# Mutating a helical minibinder against an ankyrin repeat protein

How can a pair of helices cover greasy side chains without stranding the charged groups beside them? That is the problem posed by this site on an ankyrin repeat domain-containing protein from Bacteroidota, a mostly helical surface where leucine, isoleucine and tryptophan lie among acidic and basic residues. Every structure and every effect on binding described here is computed rather than measured.

Target sequence: MRYSLGGKNNTPYLGSMQYPAKVLLAWGEAISGNRQLLDWLMKNGYPELGMTCHAIRLVDTARAWLMSNGHPHLMALVNGAEGNKNAIVWLHQYGYTYLADMALGADNDDDAIQRLISAEQREWAGVALKIRSVKNQIEERHNDVHSLSPD

Starting binder: MKKLKNEENKELFKLLSKAVDDYISVIKKFLDEVDKKKGTKGKEGKKILKEFKKYYNEVLDEIKEEMKK

A model of the two together, with the target as the first chain:
Amino acid sequence: MRYSLGGKNNTPYLGSMQYPAKVLLAWGEAISGNRQLLDWLMKNGYPELGMTCHAIRLVDTARAWLMSNGHPHLMALVNGAEGNKNAIVWLHQYGYTYLADMALGADNDDDAIQRLISAEQREWAGVALKIRSVKNQIEERHNDVHSLSPD
Amino acid sequence: MKKLKNEENKELFKLLSKAVDDYISVIKKFLDEVDKKKGTKGKEGKKILKEFKKYYNEVLDEIKEEMKK
């Protein structure tokens, strides 16, 4: 018996997630801290996107939830955004080309963002840039005691 | 019931409309920074931004029409 695991479609971009534009807009705002849109995602059939927002913000239970509920690709996105090169390899190996570029873009790779834009994945480029902003803000905050001005 | 749904849809539309503005702003800042680093004119960046705005205005129109139902 063969199962369709994860509900992926059969397009040439098998690893590409298919969400309506309004969901991607909501996700980007939730990543940036909009709690109303985070709650909306959780309540309207997109808990994996809401949990990814928490995972970006270092919530361990959200990271475990993603792995336990069939969303290792979203955890790989988070790991890749944090600089984990093995997560990028994994994303490419499993056909998640756009997620790999999002993770690279979130880790300050401007060429990855430009690839998403050139592929007309404008929503994904915007989401990646919002992840970049939050990730860099978290890193700055964690280093605030040790990141005093060198002058 | 339908009134409560309409109020929720109205608030959601406002949040998504603001989200479009935020996406456009984020993309514009990125394109400007890339042009600055590369020393390019930004002509392609302006074209991309124009297409982005057109697309998202169409998205907002679709959302508004769905919420009328």
């Amino acid at each position: 018996m063969r199962y369709s695991l994860g509900g992926k479609n059969n397009t040439p971009y098998l690893g590409s997630m298919q969400y309506p534009a309004k969901v991607l807009l909501a996700w980007g705002e939730a990543i940036s801290g909009n709690r109303q849109l985070l709650d909306w995602l959780m309540k309207n059939g997109y808990p994996e996107l809401g949990m990814t927002c928490h995972a970006i913000r270092l919530v361990d239970t959200a990271r475990a939830w993603l792995m336990s509920n069939g969303h290792p690709h979203l955890m790989a996105l988070v790991n890749g955004a944090e600089g984990n090169k093995n997560a990028i390899v994994w994303l490419h190996q499993y056909g998640y080309t756009y997620l790999a570029d999002m993770a690279l873009g979130a880790d300050n790779d401007d060429d990855a963002i430009q690839r998403l834009i050139s592929a007309e994945q404008r929503e994904w480029a915007g989401v990646a840039l919002k992840i970049r902003s939050v990730k860099n803000q978290i890193e700055e905050r964690h280093n605030d005691v040790h990141s005093l001005s060198p002058d | 019931m339908k009134k409560l749904k309409n109020e929720e849809n109205k608030e959601l539309f406002k949040l998504l409309s603001k989200a479009v503005d935020d996406y456009i702003s984020v993309i514009k800042k990125f394109l400007d920074e890339v042009d600055k680093k590369k020393g390019t004119k930004g002509k392609e960046g302006k074209k991309i931004l124009k297409e982005f705005k057109k697309y998202y205005n169409e998205v907002l129109d679709e959302i508004k029409e769905e919420m009328k139902k």

Each mutant is compared with the parent sequence, the best design up to that point. Mutations are always in the binder.

## L12Y+L16I+Y56N

With L12Y+L16I+Y56N, the modelled interaction gets much weaker. On helix 1, Y12 keeps target W40 and adds L37, while I16 keeps target A26 and adds L25. On helix 2, Y56 lies against target L25 and E123, whereas the short, polar N56 only grazes E123. Lost aromatic cover is a plausible cause, though it is not isolated.

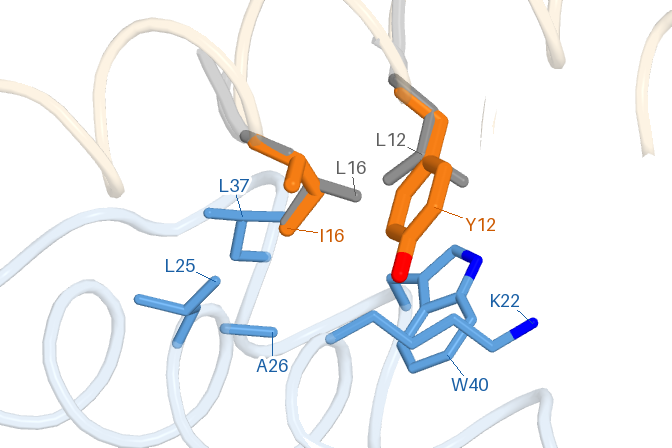
L16I and L12Y near target L25, A26, L37 and W40, with old side chains gray, new ones orange and target residues blue. Only one of the repeated predictions is pictured each time, with dashes for its possible hydrogen bonds; the text goes by what most predictions agree on, which may be fewer bonds.

## L12R+E51A+Y55F

Predicted binding is greatly reduced by L12R+E51A+Y55F. R12 still meets target W40, but brings charge to a hydrophobic contact. On helix 2, A51 gives up the salt bridge to target R122, and F55 lacks the hydroxyl that bonds to target E123. Any of these could contribute.

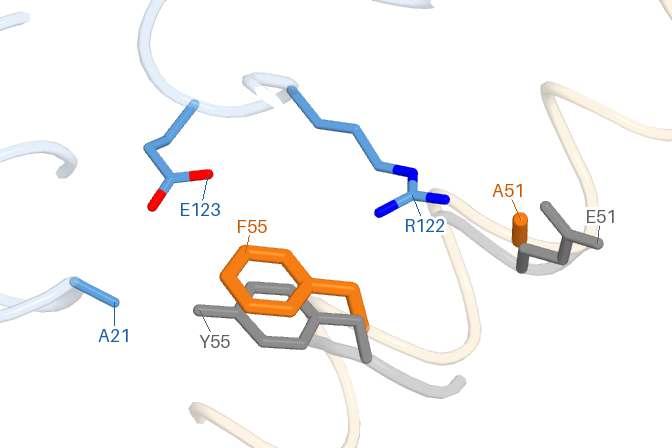
Y55F and E51A beside target A21, R122 and E123.

## K38S+Y56K

K38S+Y56K is expected to reduce affinity. K38 only brushes target Q114, so serine removes little there. K56 abandons the tyrosine's contacts with target L25 and E123, again suggesting that this ring is useful.

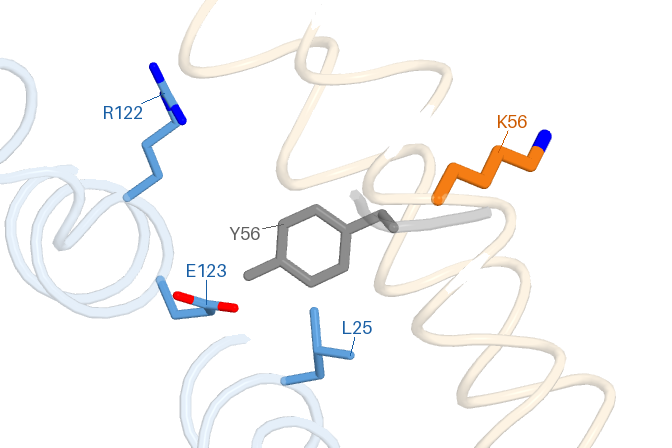
Y56K with target L25, R122 and E123.

## A19S+V59T

With A19S+V59T, the modelled interaction gets stronger. Threonine keeps valine's branched shape, adds a hydroxyl, and extends the helix 2 contact from target A21 to K22 and L25. S19 stays against target E29 but leaves L25. Further along helix 1, binder E8 gains hydrogen bonds to target N44 and, through the backbone, W40. Neither mutation can be credited alone, and both enter the parent sequence.

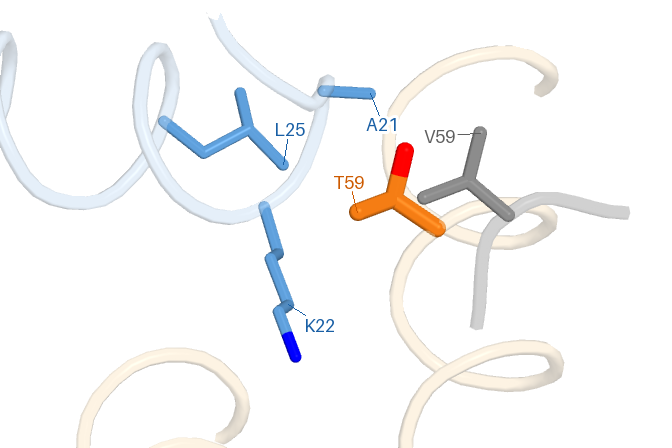
V59T among target A21, K22 and L25.

## S19A+F30Y

S19A+F30Y reduces predicted binding. Y30 keeps the phenylalanine's contacts with target D110, I113 and L129, and adds a hydrogen bond to the D110 backbone. A19 still touches target E29, but binder E8 loses its new bonds, which may outweigh that gain.

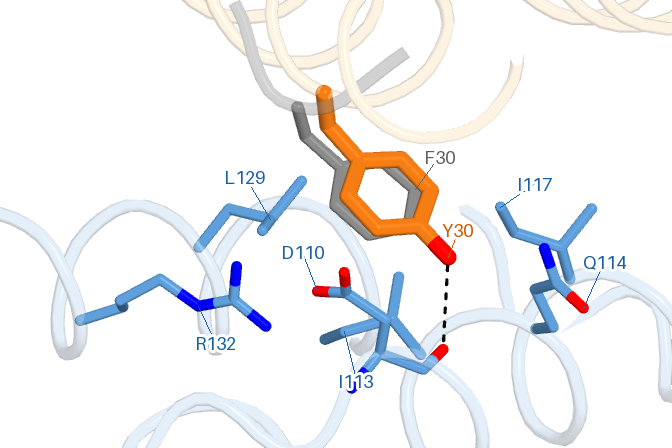
F30Y with target D110, I113 and L129.

## M1D+S19A+F30Y

Affinity is expected to fall with M1D+S19A+F30Y. Position 1 makes no lasting target contact as either residue. The binder shifts, and Y30 bonds to target Q114 as well as the D110 backbone. Once more, the return of A19 coincides with the loss of binder E8's bonds.

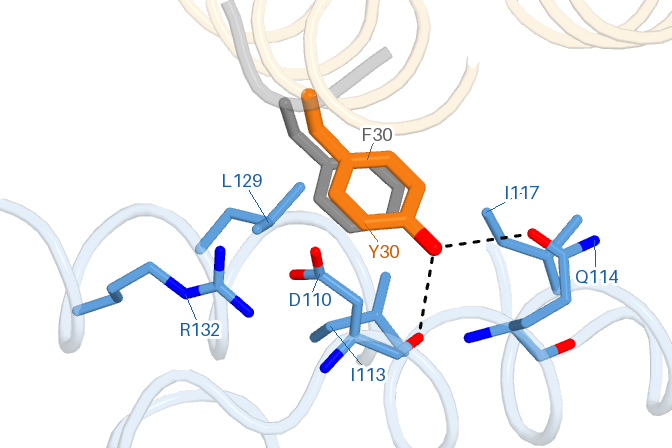
F30Y beside target D110, Q114 and I117.

## L16F+D22E

L16F+D22E weakens the modelled interaction. The larger F16 adds target K22 and A26 to the leucine's partners, L25 and L37. However, E22 brings its carboxylate close to target E29, and binder E8 disengages. Charge repulsion or crowding by the ring could be responsible.

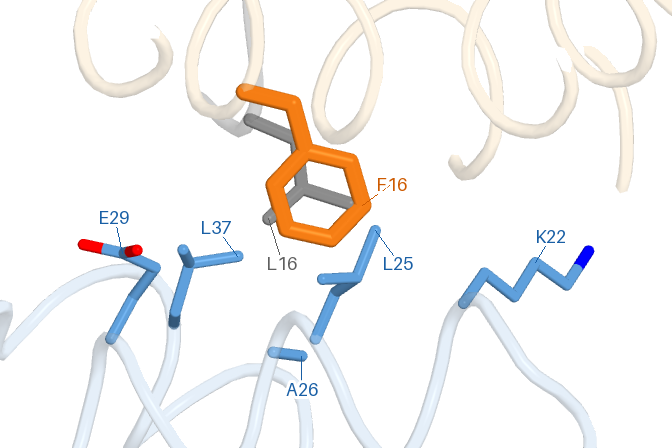
L16F among target K22, L25, A26 and L37.

## E8D+F30H+K38E

For E8D+F30H+K38E, predicted binding drops sharply. D8 keeps the glutamate's bonds and adds a salt bridge to target K43, while E38 has no persistent partner. H30 hydrogen-bonds to target D110 and Q114, but sets a polar ring against I113 and L129, probably a poor exchange. Binder D22 and E33 also approach like charges at target E29 and D110.

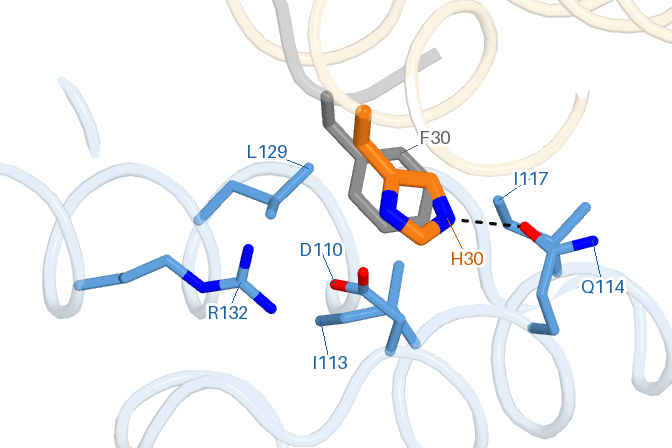
F30H with target D110, I113, Q114 and L129.

## L12F+E51F

L12F+E51F is expected to reduce affinity substantially. F12 retains target W40 and trades K22 for L37, while nearby binder E8 loses its bonds. F51 rests on target R122 but cannot form a salt bridge. Positions 12 and 51 again change together, so their effects remain entangled.

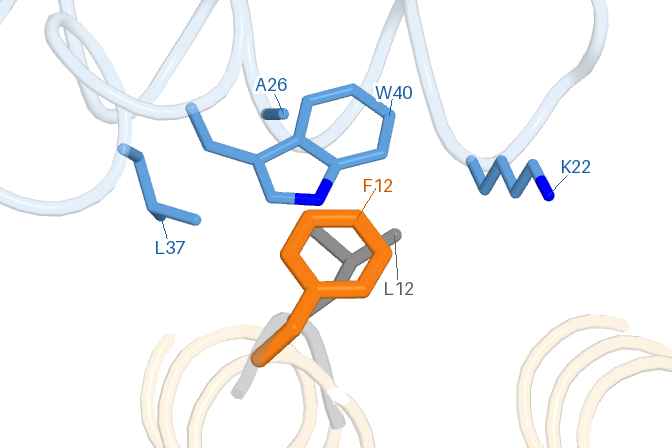
L12F near target K22, L37 and W40.

## F30N+E66W

The modelled interaction is far weaker with F30N+E66W. The binder cannot be placed reliably, so its new contacts are unknown. In the parent sequence, F30 covers target I113 and L129, and E66 on helix 2 pairs with target K22. A small amide and an uncharged indole seem ill suited to those respective jobs.

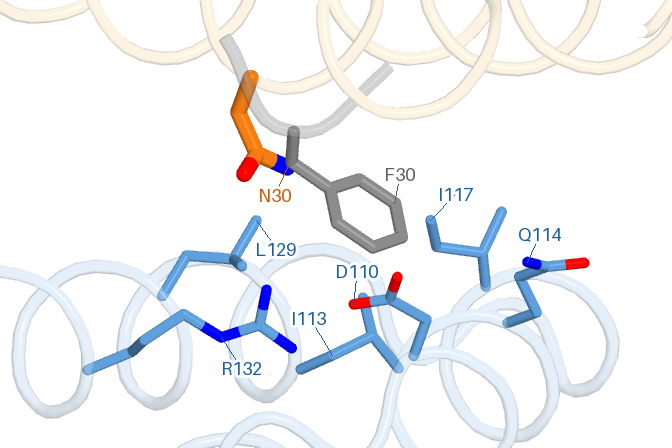
F30N, overlaid on the parent's pose, near target D110, I113 and L129.

## E11N+V26W

E11N+V26W greatly reduces predicted binding. Position 11 skims target Q36 either way. In the middle of helix 1, W26 reaches target S133 but leaves the valine's partners, L129 and K130, so the indole may be too bulky. Binder S19 gains hydrogen bonds to target E29 and the L25 backbone, while binder E8 loses its own.

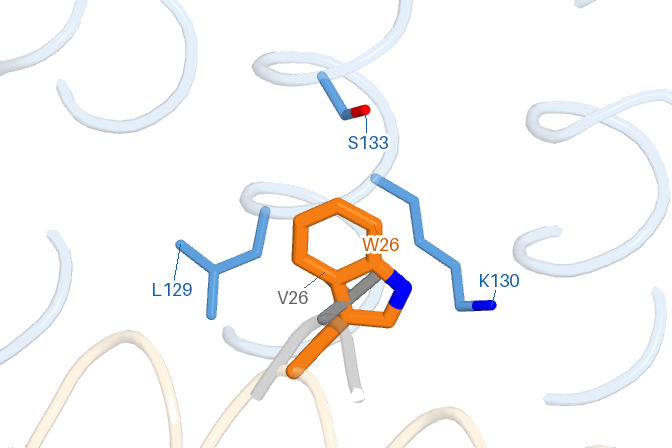
V26W beside target L129, K130 and S133.

## F52A+E66R

Expected affinity falls steeply with F52A+E66R, and no dependable binding arrangement emerges. Alanine removes the helix 2 ring that lies on target I117 and R122. R66 reverses the charge that pairs with target K22. Either change could unseat the helix.

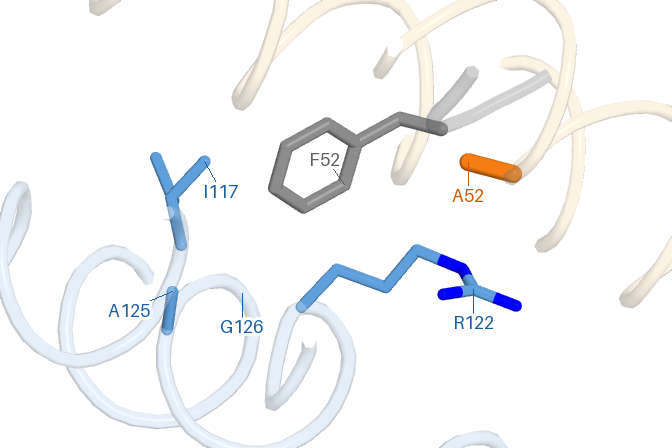
F52A with target I117, R122, A125 and G126.

## E8D+L15F+I27A

E8D+L15F+I27A gives a weaker modelled interaction. D8 exchanges the hydrogen bond to target N44 for a salt bridge to K43, and binder N9 loses its bond to target K22. F15 keeps target Q36 and L37, and position 27 is marginal before and after. These contacts offer no clear explanation.

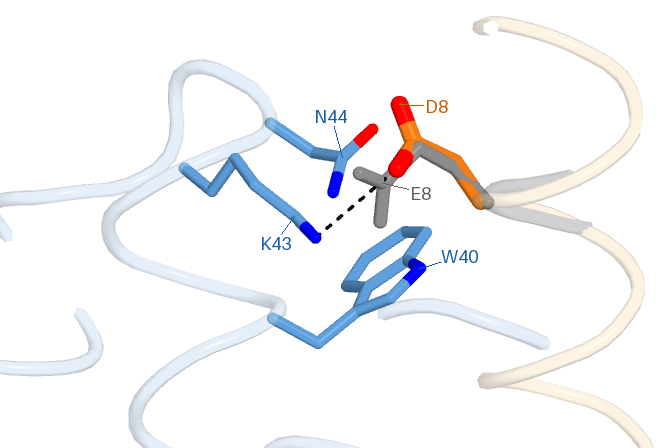
E8D near target W40, K43 and N44.

## M1D+L4H+V26F

M1D+L4H+V26F improves predicted binding. F26 keeps the valine's contacts with target L129 and K130 and also reaches S133, a span that tryptophan does not achieve. Positions 1 and 4 have no stable target partners before or after, making F26 the likeliest contributor, although it is not tested alone. All three mutations join the parent sequence.

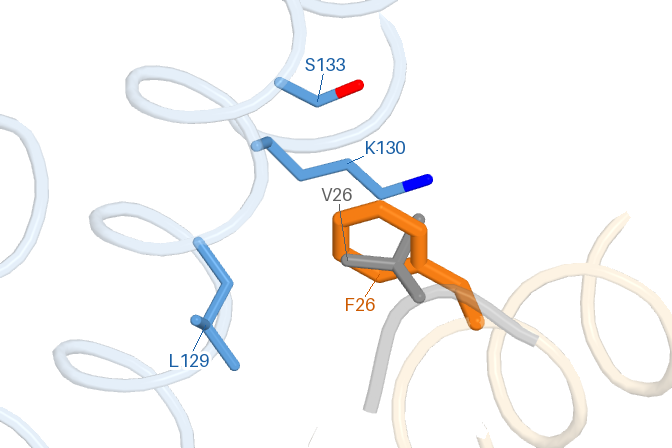
V26F beside target L129, K130 and S133.

## F30Y+F52T

With F30Y+F52T, predicted binding is much reduced. Y30 adds hydrogen bonds to target Q114 and the D110 backbone. T52 bonds to target R122 but no longer reaches I117, and binder E8's hydrogen bonds disappear. The new polar contacts apparently cannot repay those losses.

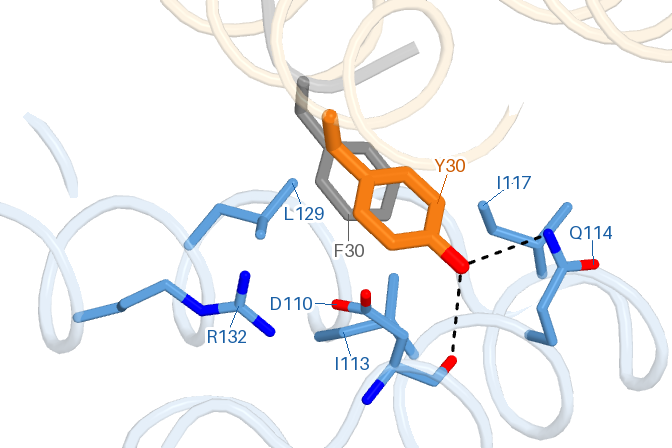
F30Y among target D110, I113, Q114 and L129.

## F30Y+Y55A

F30Y+Y55A leaves predicted binding essentially unchanged, and the parent sequence is retained. Y30 stays on target I113 and L129 but leaves D110. Position 55 only grazes target R122 and E123 as either residue. Tyrosine at 30 thus seems tolerable, which casts suspicion on its earlier companions, S19A and F52T.

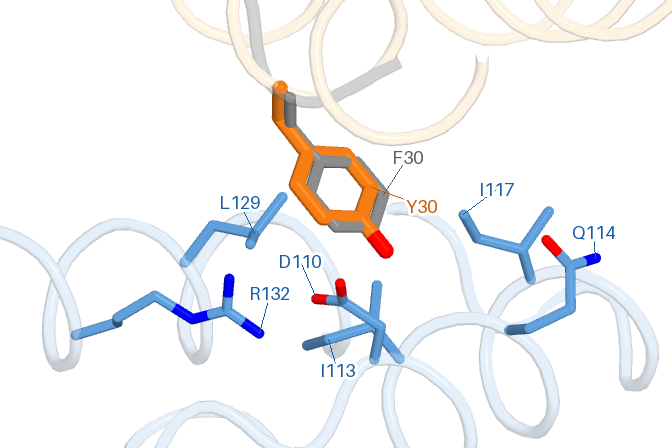
F30Y near target D110, I113 and L129.

## E33S+F52T+K54E

E33S+F52T+K54E makes the modelled interaction much weaker. Positions 33 and 54 have no lasting target contacts. T52 again gains a bond to target R122 at the expense of I117, and binder E8 lets go. The repeated pattern implicates loss of the F52 ring.

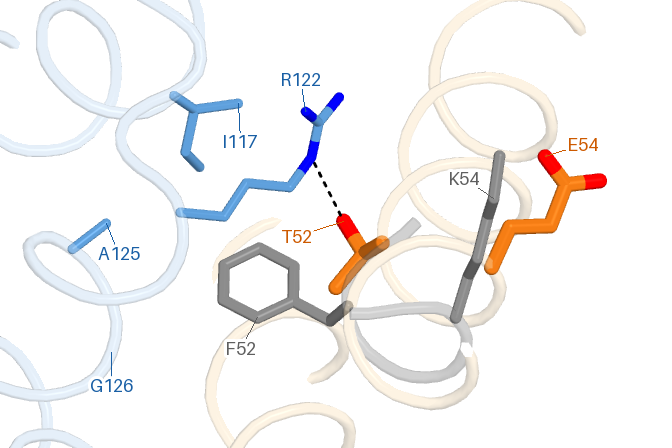
F52T and K54E with target I117 and R122.

## The resulting design

The best design is M1D+L4H+A19S+V26F+V59T, with improved predicted binding over the start and a confidently modelled interface.

Final sequence: DKKHKNEENKELFKLLSKSVDDYISFIKKFLDEVDKKKGTKGKEGKKILKEFKKYYNETLDEIKEEMKK

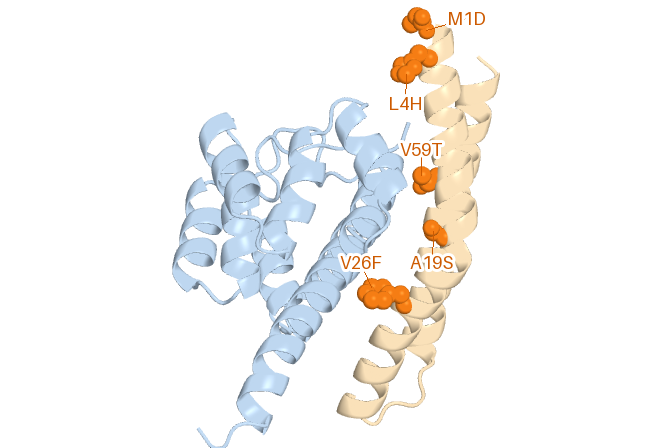
The whole final complex, with the target pale blue, the binder pale orange and side chains that differ from the start as orange spheres.

## What this target wants from a binder

The predictions favor aromatic rings over the target's hydrophobic patches: binder F26 on L129 and K130, F30 on I113 and L129, F52 on I117 and R122, and Y23 and Y56 on L25. Binder L12, L15 and L16 continue that surface toward target W40, L37 and L25. Small hydroxyl side chains are favored as a pair, S19 by target E29 and T59 by target A21, K22 and L25.

Around this core, the preferred design pairs binder K37, E51 and E66 with the opposite charges of target D110, R122 and K22. Binder E8 hydrogen-bonds to target W40 and N44, an arrangement lost in many lower-ranked mutants.

Because the mutations come in groups, rules for single positions remain inferences. The predictions argue against small or strongly polar replacements at 30, 52 and 56, tryptophan at 26, larger residues at 12, removing the acids at 51 and 66, and pushing an acid toward target E29. They do not favor trading hydrophobic cover for an extra hydrogen bond.